Shaping a minibinder against a YtkA-like protein

The target is a YtkA-like domain-containing protein from Actinomycetes, or possibly one domain of it. Its binding site consists mainly of beta strands, which offer both side chains for packing and backbone groups for hydrogen bonding.

Target sequence: MIVTGALLAESASVQDNKLNITGGVISACKVGPERAAEATLVVLIQPEGSDDQPKIDVTVTDPAGNIQSAQLTVPESSLGGEVGFVFYPMQMPLPADGRYTIAVSGDRGSVTLPLNVLS

Starting minibinder, 70 residues: SEPTYWVAAQFMTEDGFSHVYMFEAPESELDEVEARIERFLKRLNRRNKGPSPYKLAEVLINEIPKGKNQ

Predicted complex (target, then binder):
């Protein structure tokens, strides 16, 4: 599966098999004492005929250069056409102020997003 | 200098909606991680307006490298 695009938004929804994005694009946030934020990761994809339970790799790099990752399951409903999308409402820890980067990758294709964090 | 862990949990509905919960936990709290994920899942389902409930799909737990952050 190919990742062709990604962005952070406040929310996303589906209507008539079309993607709606609200409150995008996010590149900065303010955190409270809990040092966490909520945002929706929106990912644009192109399914491939060889796909077998494909994953989206999400790699978060903090301002100090520490790397943390997750592998996200892609729902079958996102894989049925020539192009697709998936979105993930997320809560994520942001223990430091500064510039984070979020790399979003498939088997092929990668997009890197900035997130500037203040408290 | 207690080791700290990155935890990432993905929840999914049968109709293809996802939610992701990422947090850090110190080693002393690792035996509470499962309960913390379940409490989040319960809160998620209390607010879920869709026809299908969220269920835990994936969990990843990795130790955060200690030497760079001390």
């Amino acid at each position: 599966m190919i990742v062709t695009g990604a962005l952070l938004a406040e929310s996303a929804s589906v209507q008539d098999n079309k993607l709606n994005i609200t409150g995008g694009v996010i590149s900065a946030c303010k955190v409270g004492p809990e040092r966490a934020a909520e945002a929706t990761l929106v990912v644009l994809i192109q399914p491939e005929g060889s796909d077998d339970q494909p994953k989206i790799d999400v790699t978060v790099t903090d301002p100090a250069g520490n790397i943390q990752s997750a592998q996200l399951t892609v729902p079958e409903s996102s894989l049925g056409g020539e192009v697709g999308f998936v979105f993930y409402p997320m809560q994520m820890p942001l223990p430091a102020d500064g510039r984070y980067t979020i790399a979003v990758s498939g088997d092929r294709g990668s997009v890197t997003l900035p997130l500037n964090v203040l408290s | 200098s207690e080791p700290t862990y990155w935890v990432a949990a993905q929840f999914m509905t049968e109709d293809g909606f996802s939610h992701v919960y990422m947090f850090e936990a110190p080693e002393s709290e690792l035996d509470e991680v499962e309960a913390r994920i379940e409490r989040f899942l319960k809160r998620l389902n209390r607010r879920n307006k869709g026809p299908s409930p969220y269920k835990l799909a994936e969990v990843l737990i990795n130790e955060i490298p200690k030497g760079k952050n001390q």

All structures and effects on binding described here are computed predictions, not laboratory measurements. Each round makes one mutation in the running best and is compared with it. Target residues are labelled as such, and all others belong to the binder.

1. Against the target, Q10L makes for a far worse predicted binder. Q10, on the first strand, lies against target L72 and T73 and hydrogen bonds to the latter's backbone. Leucine cannot form that bond, which may explain the loss, though its complex is too uncertain to interpret. The starting design remains the running best.

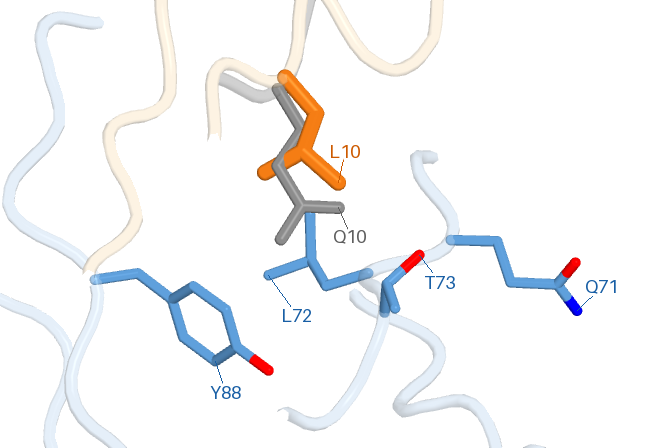
Q10L, with the old side chain in gray, the new one in orange, and target Q71, L72, T73 and Y88 in blue. Throughout, dashed lines are the polar contacts of just the one model drawn; the description keeps to bonds found in a majority of the models.

2. P65Q is predicted to be affinity-enhancing. The loop proline only grazes target Q68, whereas Q65 forms a backbone-to-backbone hydrogen bond with target I67. Proline restricts the chain and lacks an amide hydrogen, so removing it may be what matters. Elsewhere, L60 gains contact with target A70 and Q71, while W6 loses its bond to target S69. P65Q is carried forward.

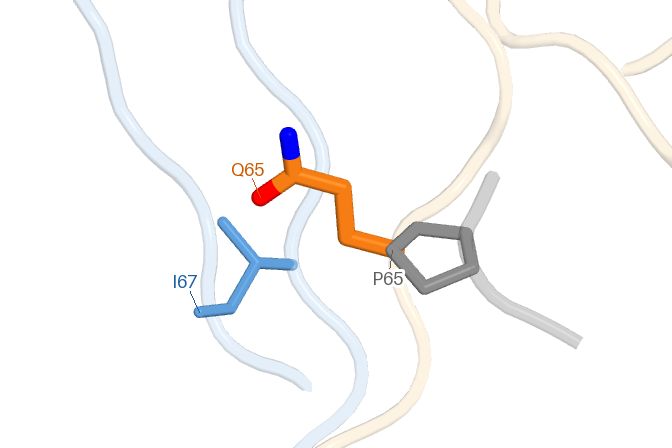
P65Q near target I67, with the old binder laid onto the new pose.

3. With N62R introduced, the modelled affinity falls. N62, on the third strand, hydrogen bonds to the backbone of target S69. Arginine still bonds to that serine, but the link between Q65 and target I67 disappears, suggesting that the longer side chain disturbs the neighboring loop. N62 stays.

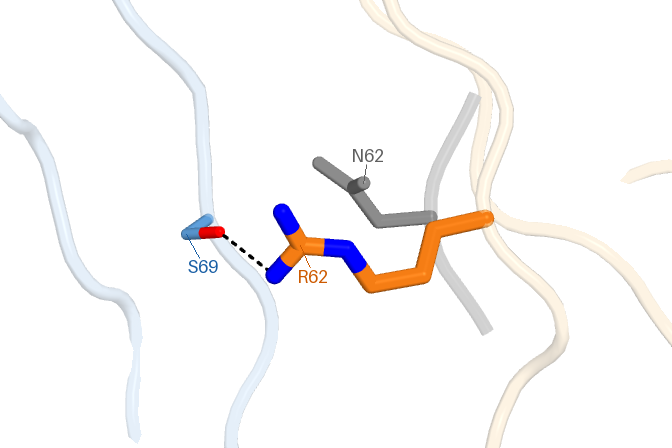
N62R beside target S69.

4. If F23K is introduced, the predicted verdict for binding is impairment. Both side chains at this second-strand position merely brush target P93, so the contacts do not explain the result. Phenylalanine may support the binder's own fold, and it is retained.

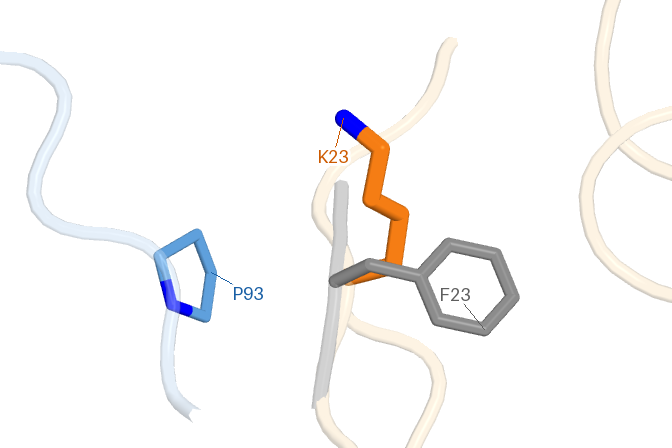
F23K near target P93.

5. H19Y leaves the binder's predicted hold on the target tighter. H19, on the second strand, rests against target P89. Tyrosine keeps that contact, adds target M90 and hydrogen bonds to target E38. Its larger ring and terminal hydroxyl appear to suit a nonpolar patch with a carboxylate beside it. H19Y joins the running best.

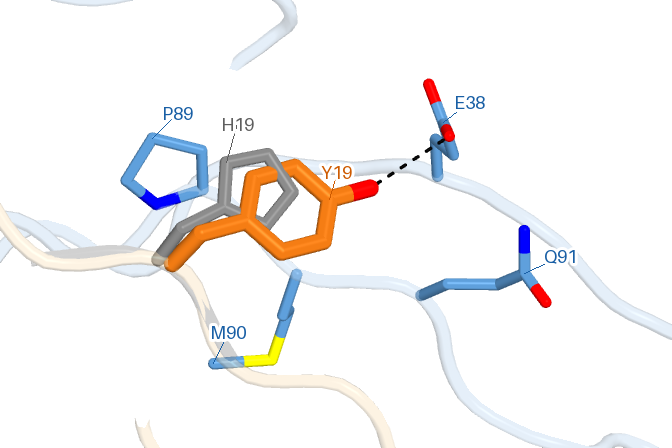
H19Y with target E38, P89, M90 and Q91.

6. The binder receives N62F, and the computed outcome for binding is a large decline. The ring lies against target Q68 and S69 but gives up asparagine's hydrogen bond to the serine backbone. In this version of the binder, packing seems a poor substitute, and the mutation is dropped.

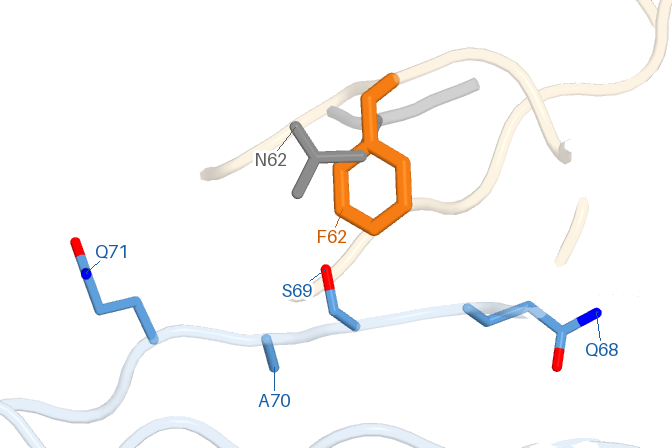
N62F with target Q68, S69, A70 and Q71.

7. R47K makes for an essentially unchanged binder in the prediction. R47, in the helix, forms a salt bridge with target E38, while lysine finds no lasting partner despite having the same charge. The bridge therefore seems to contribute little. The running best keeps R47.

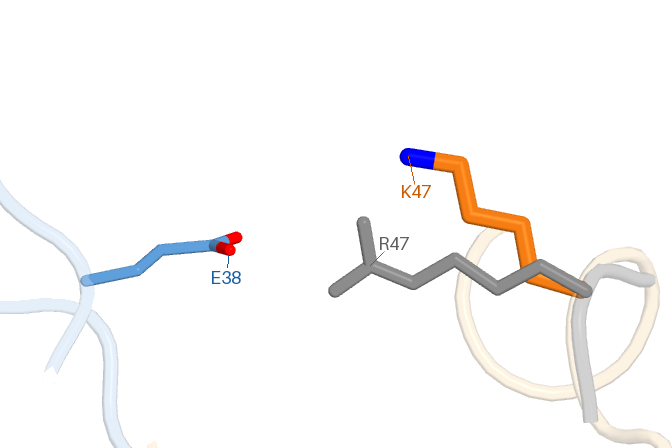
R47K near target E38.

8. The computed effect of L60T is affinity-enhancing. Both residues sit against target A70 and Q71 from the third strand. Among the shifts elsewhere, N62 gains a further hydrogen bond to target S69, W6 reaches target M92, and E58 loses a bond to target T73. Beta-branched threonine favors strand geometry and may seat this strand better. L60T is carried forward.

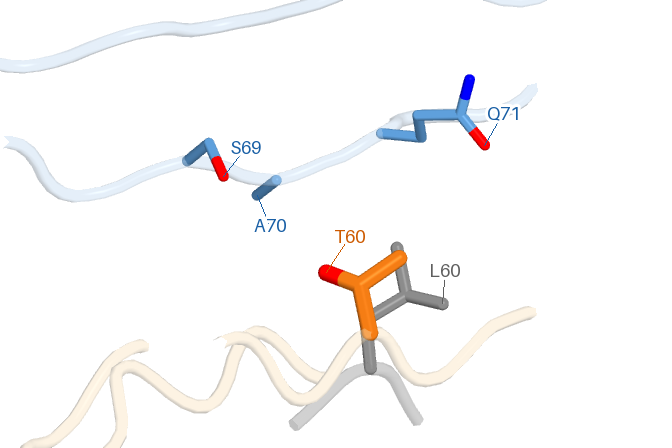
L60T with target S69, A70 and Q71.

9. With N62F introduced, now alongside T60, the predicted affinity holds about steady. Phenylalanine again trades hydrogen bonding for packing against target Q68 and S69. Only L60T separates this from round 6, so the cost of the trade apparently depends on the neighbor at position 60, although the contacts do not show why. N62 is kept.

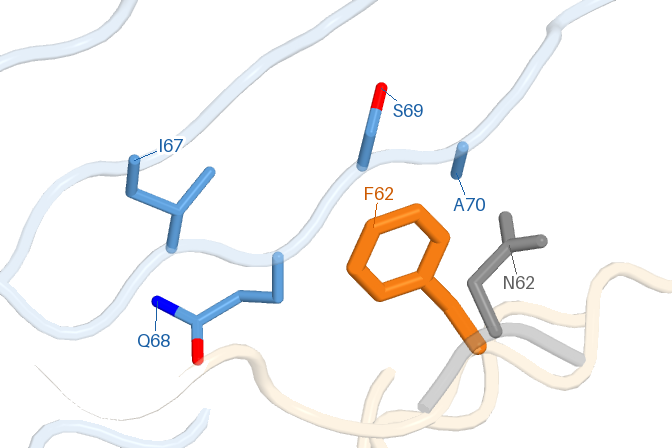
N62F with target I67, Q68, S69 and A70.

10. If A8Y is introduced, binding is expected to be severely impaired. A8, on the first strand, scarcely reaches target A70. Tyrosine presses against it and bonds to the backbone of target Q71, but W6 shifts off target M92 and P93, and T60 loses target Q71. The large ring probably crowds the interface despite its new contacts. A8 stays.

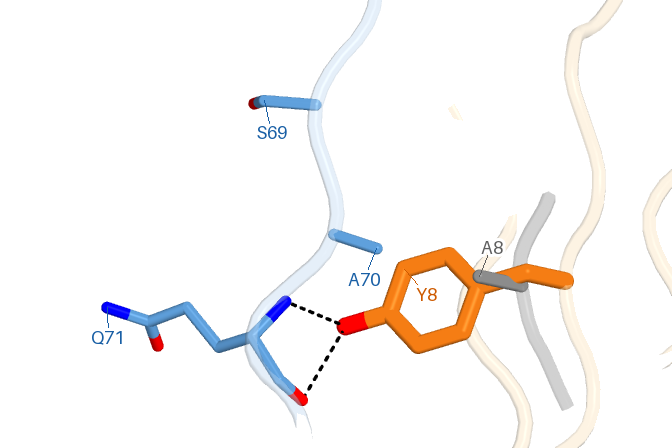
A8Y with target S69, A70 and Q71.

11. E24V leaves the modelled hold on the target much as it was. E24, on the second strand, only skims target P93 and P95. Valine makes fuller contact with target P93, but this apparently peripheral packing brings no clear benefit, and the mutation is not adopted.

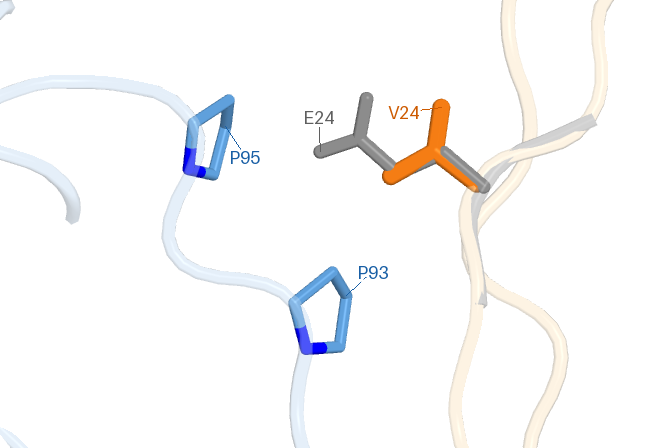
E24V near target P93 and P95.

12. The mutation is G67I, and the predicted outcome for binding is no real change. The backbone of this loop glycine hydrogen bonds to target N66, whereas isoleucine leans on target G65. The two interactions may be comparable, or both minor. G67 remains.

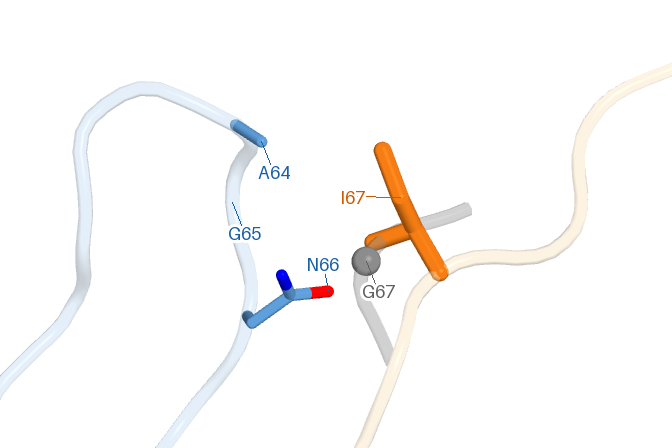
G67I with target A64, G65 and N66.

13. Against the target, Q65K makes for a binder of about equal predicted strength. Lysine preserves the backbone pairing with target I67, which supports the idea that round 2 owes more to removing proline than to adding glutamine. Q65 stays.

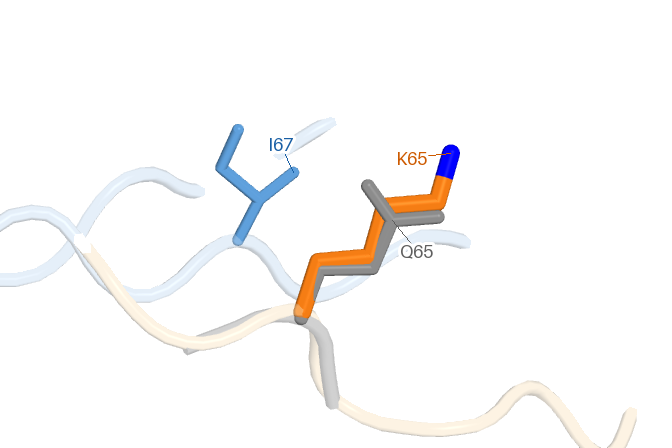
Q65K beside target I67.

14. I64V is modelled as roughly affinity-neutral. Both branched side chains contact target Q68 from the loop, so isoleucine's extra carbon seems dispensable, even though N62 loses a bond to target S69. The running best is unchanged.

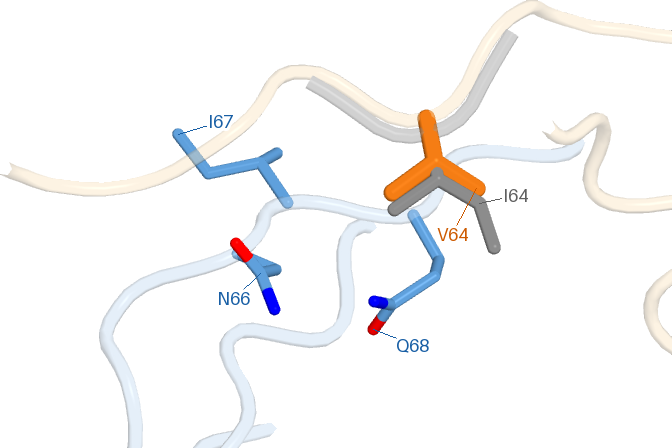
I64V with target N66, I67 and Q68.

15. With E58N introduced, the computed affinity stays about level. This third-strand position loses its salt bridge with target K55, gains a hydrogen bond to the backbone of target Q71 and remains against target T73. The new bond may offset the lost charge pair. E58 is retained.

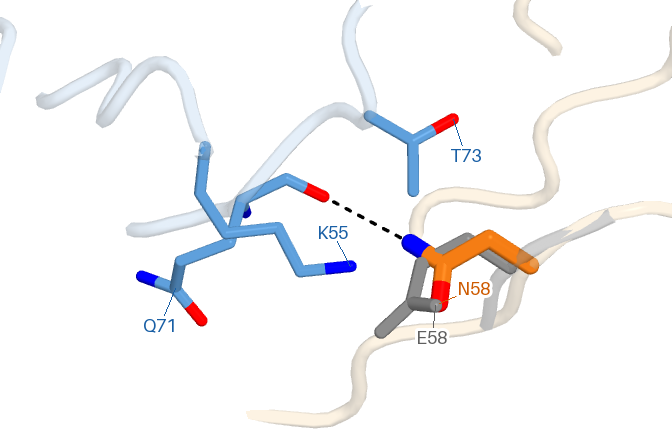
E58N with target K55, Q71 and T73.

16. If W6H is introduced, the expected verdict for binding is no appreciable change. W6, on the first strand, spans target Q68, M92 and P93. Histidine loses the methionine but keeps the others, so a smaller ring appears sufficient. The mutation is not carried forward.

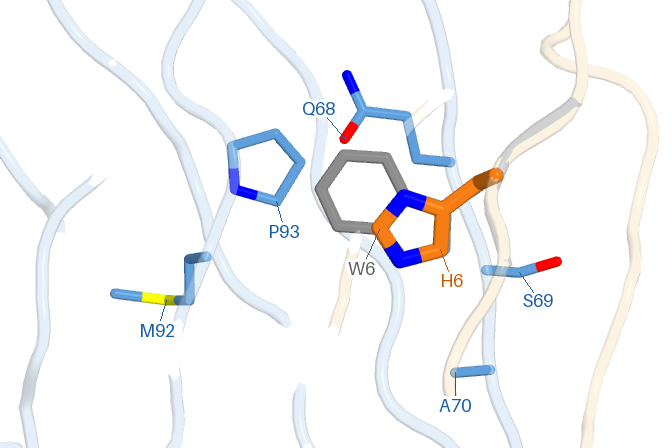
W6H with target Q68, S69, A70, M92 and P93.

17. G67K leaves the predicted hold about the same as that of the running best. Lysine keeps the backbone hydrogen bond to target N66 and adds contact with target G65. As with isoleucine, a side chain here seems to offer little, and glycine stays.

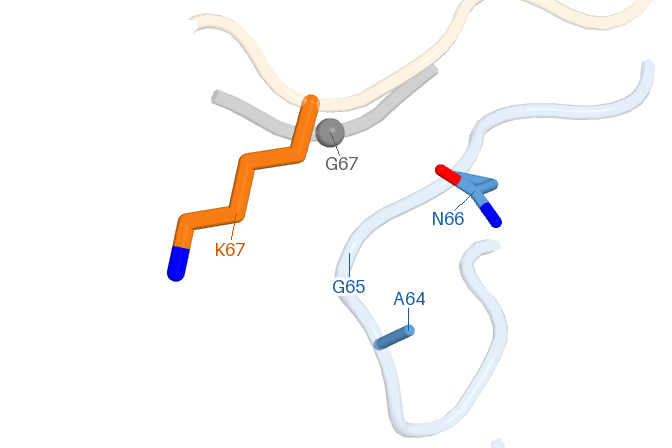
G67K with target A64, G65 and N66.

18. The binder receives V20I, and modelled binding shows little change. Like valine, isoleucine nestles against target L72, Y88 and M90, while its second-strand backbone pairs with target P89 and Q91. This hydrophobic patch seems to accept an extra carbon without rewarding it. V20 is kept.

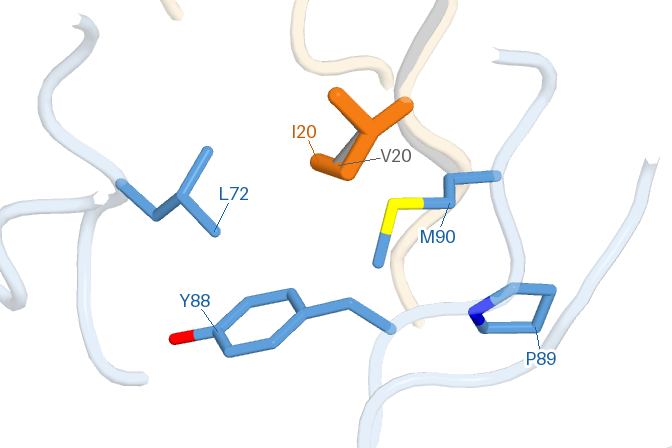
V20I with target L72, Y88, P89 and M90.

19. E24F makes for a practically unchanged predicted binder. Where glutamate makes only glancing contact, phenylalanine covers target Q68, P93 and P95. Meanwhile W6 moves from target M92 and P93 to target V60, S69 and A70, so the two rings may compete for the same surface. E24 stays.

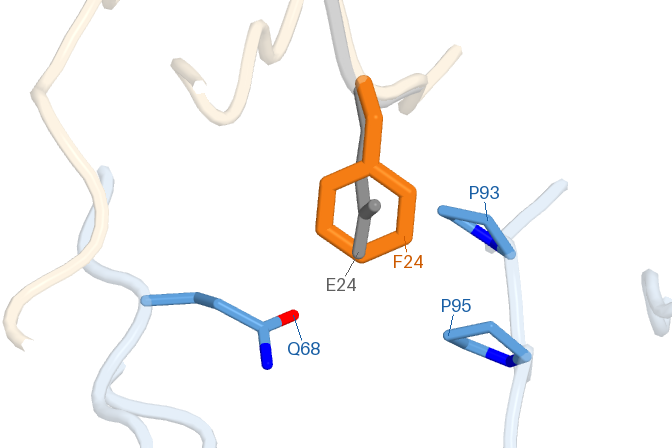
E24F with target Q68, P93 and P95.

The best design overall comes from round 8 and carries P65Q, H19Y and L60T. It is predicted to bind far better than the start, and its interface is modelled with confidence.

Final sequence: SEPTYWVAAQFMTEDGFSYVYMFEAPESELDEVEARIERFLKRLNRRNKGPSPYKLAEVTINEIQKGKNQ

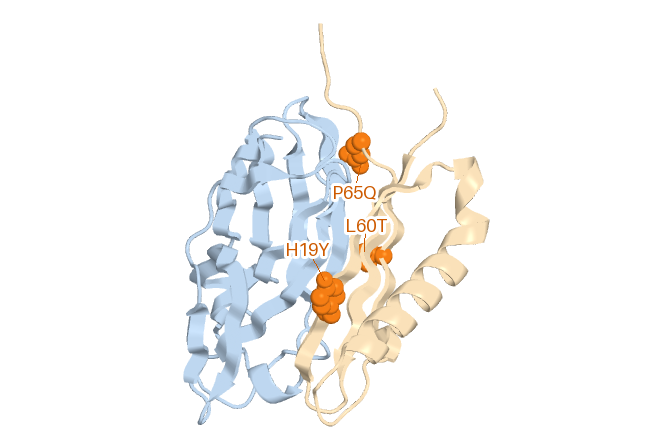
The whole final complex, with the target in pale blue, the binder in pale orange and the side chains that differ from the start as orange spheres.

For this target, the predictions favor backbone pairing supported by well-fitted side chains. Binder positions 17 to 22 run along target F87 to M92, with V20 and M22 supplying both backbone hydrogen bonds and hydrophobic packing. Position 20 takes valine or isoleucine, and position 19 favors tyrosine, which reaches target E38, over histidine.

Along target N66 to T73, the predictions favor glutamine at 10 for its bond to the target backbone, a small residue at 8, threonine at 60, and glutamine or lysine in place of proline at 65. Asparagine is the safest choice at 62, where phenylalanine is tolerated with T60 but not with L60. Tryptophan or histidine serves at 6, and the substitutions tried at 24, 47, 58, 64 and 67 make little computed difference.

The predictions argue against leucine at 10, a bulky ring at 8, lysine at 23 and, at least alongside L60, arginine at 62. Extra contact alone does not ensure better predicted binding, especially when it displaces neighboring interactions.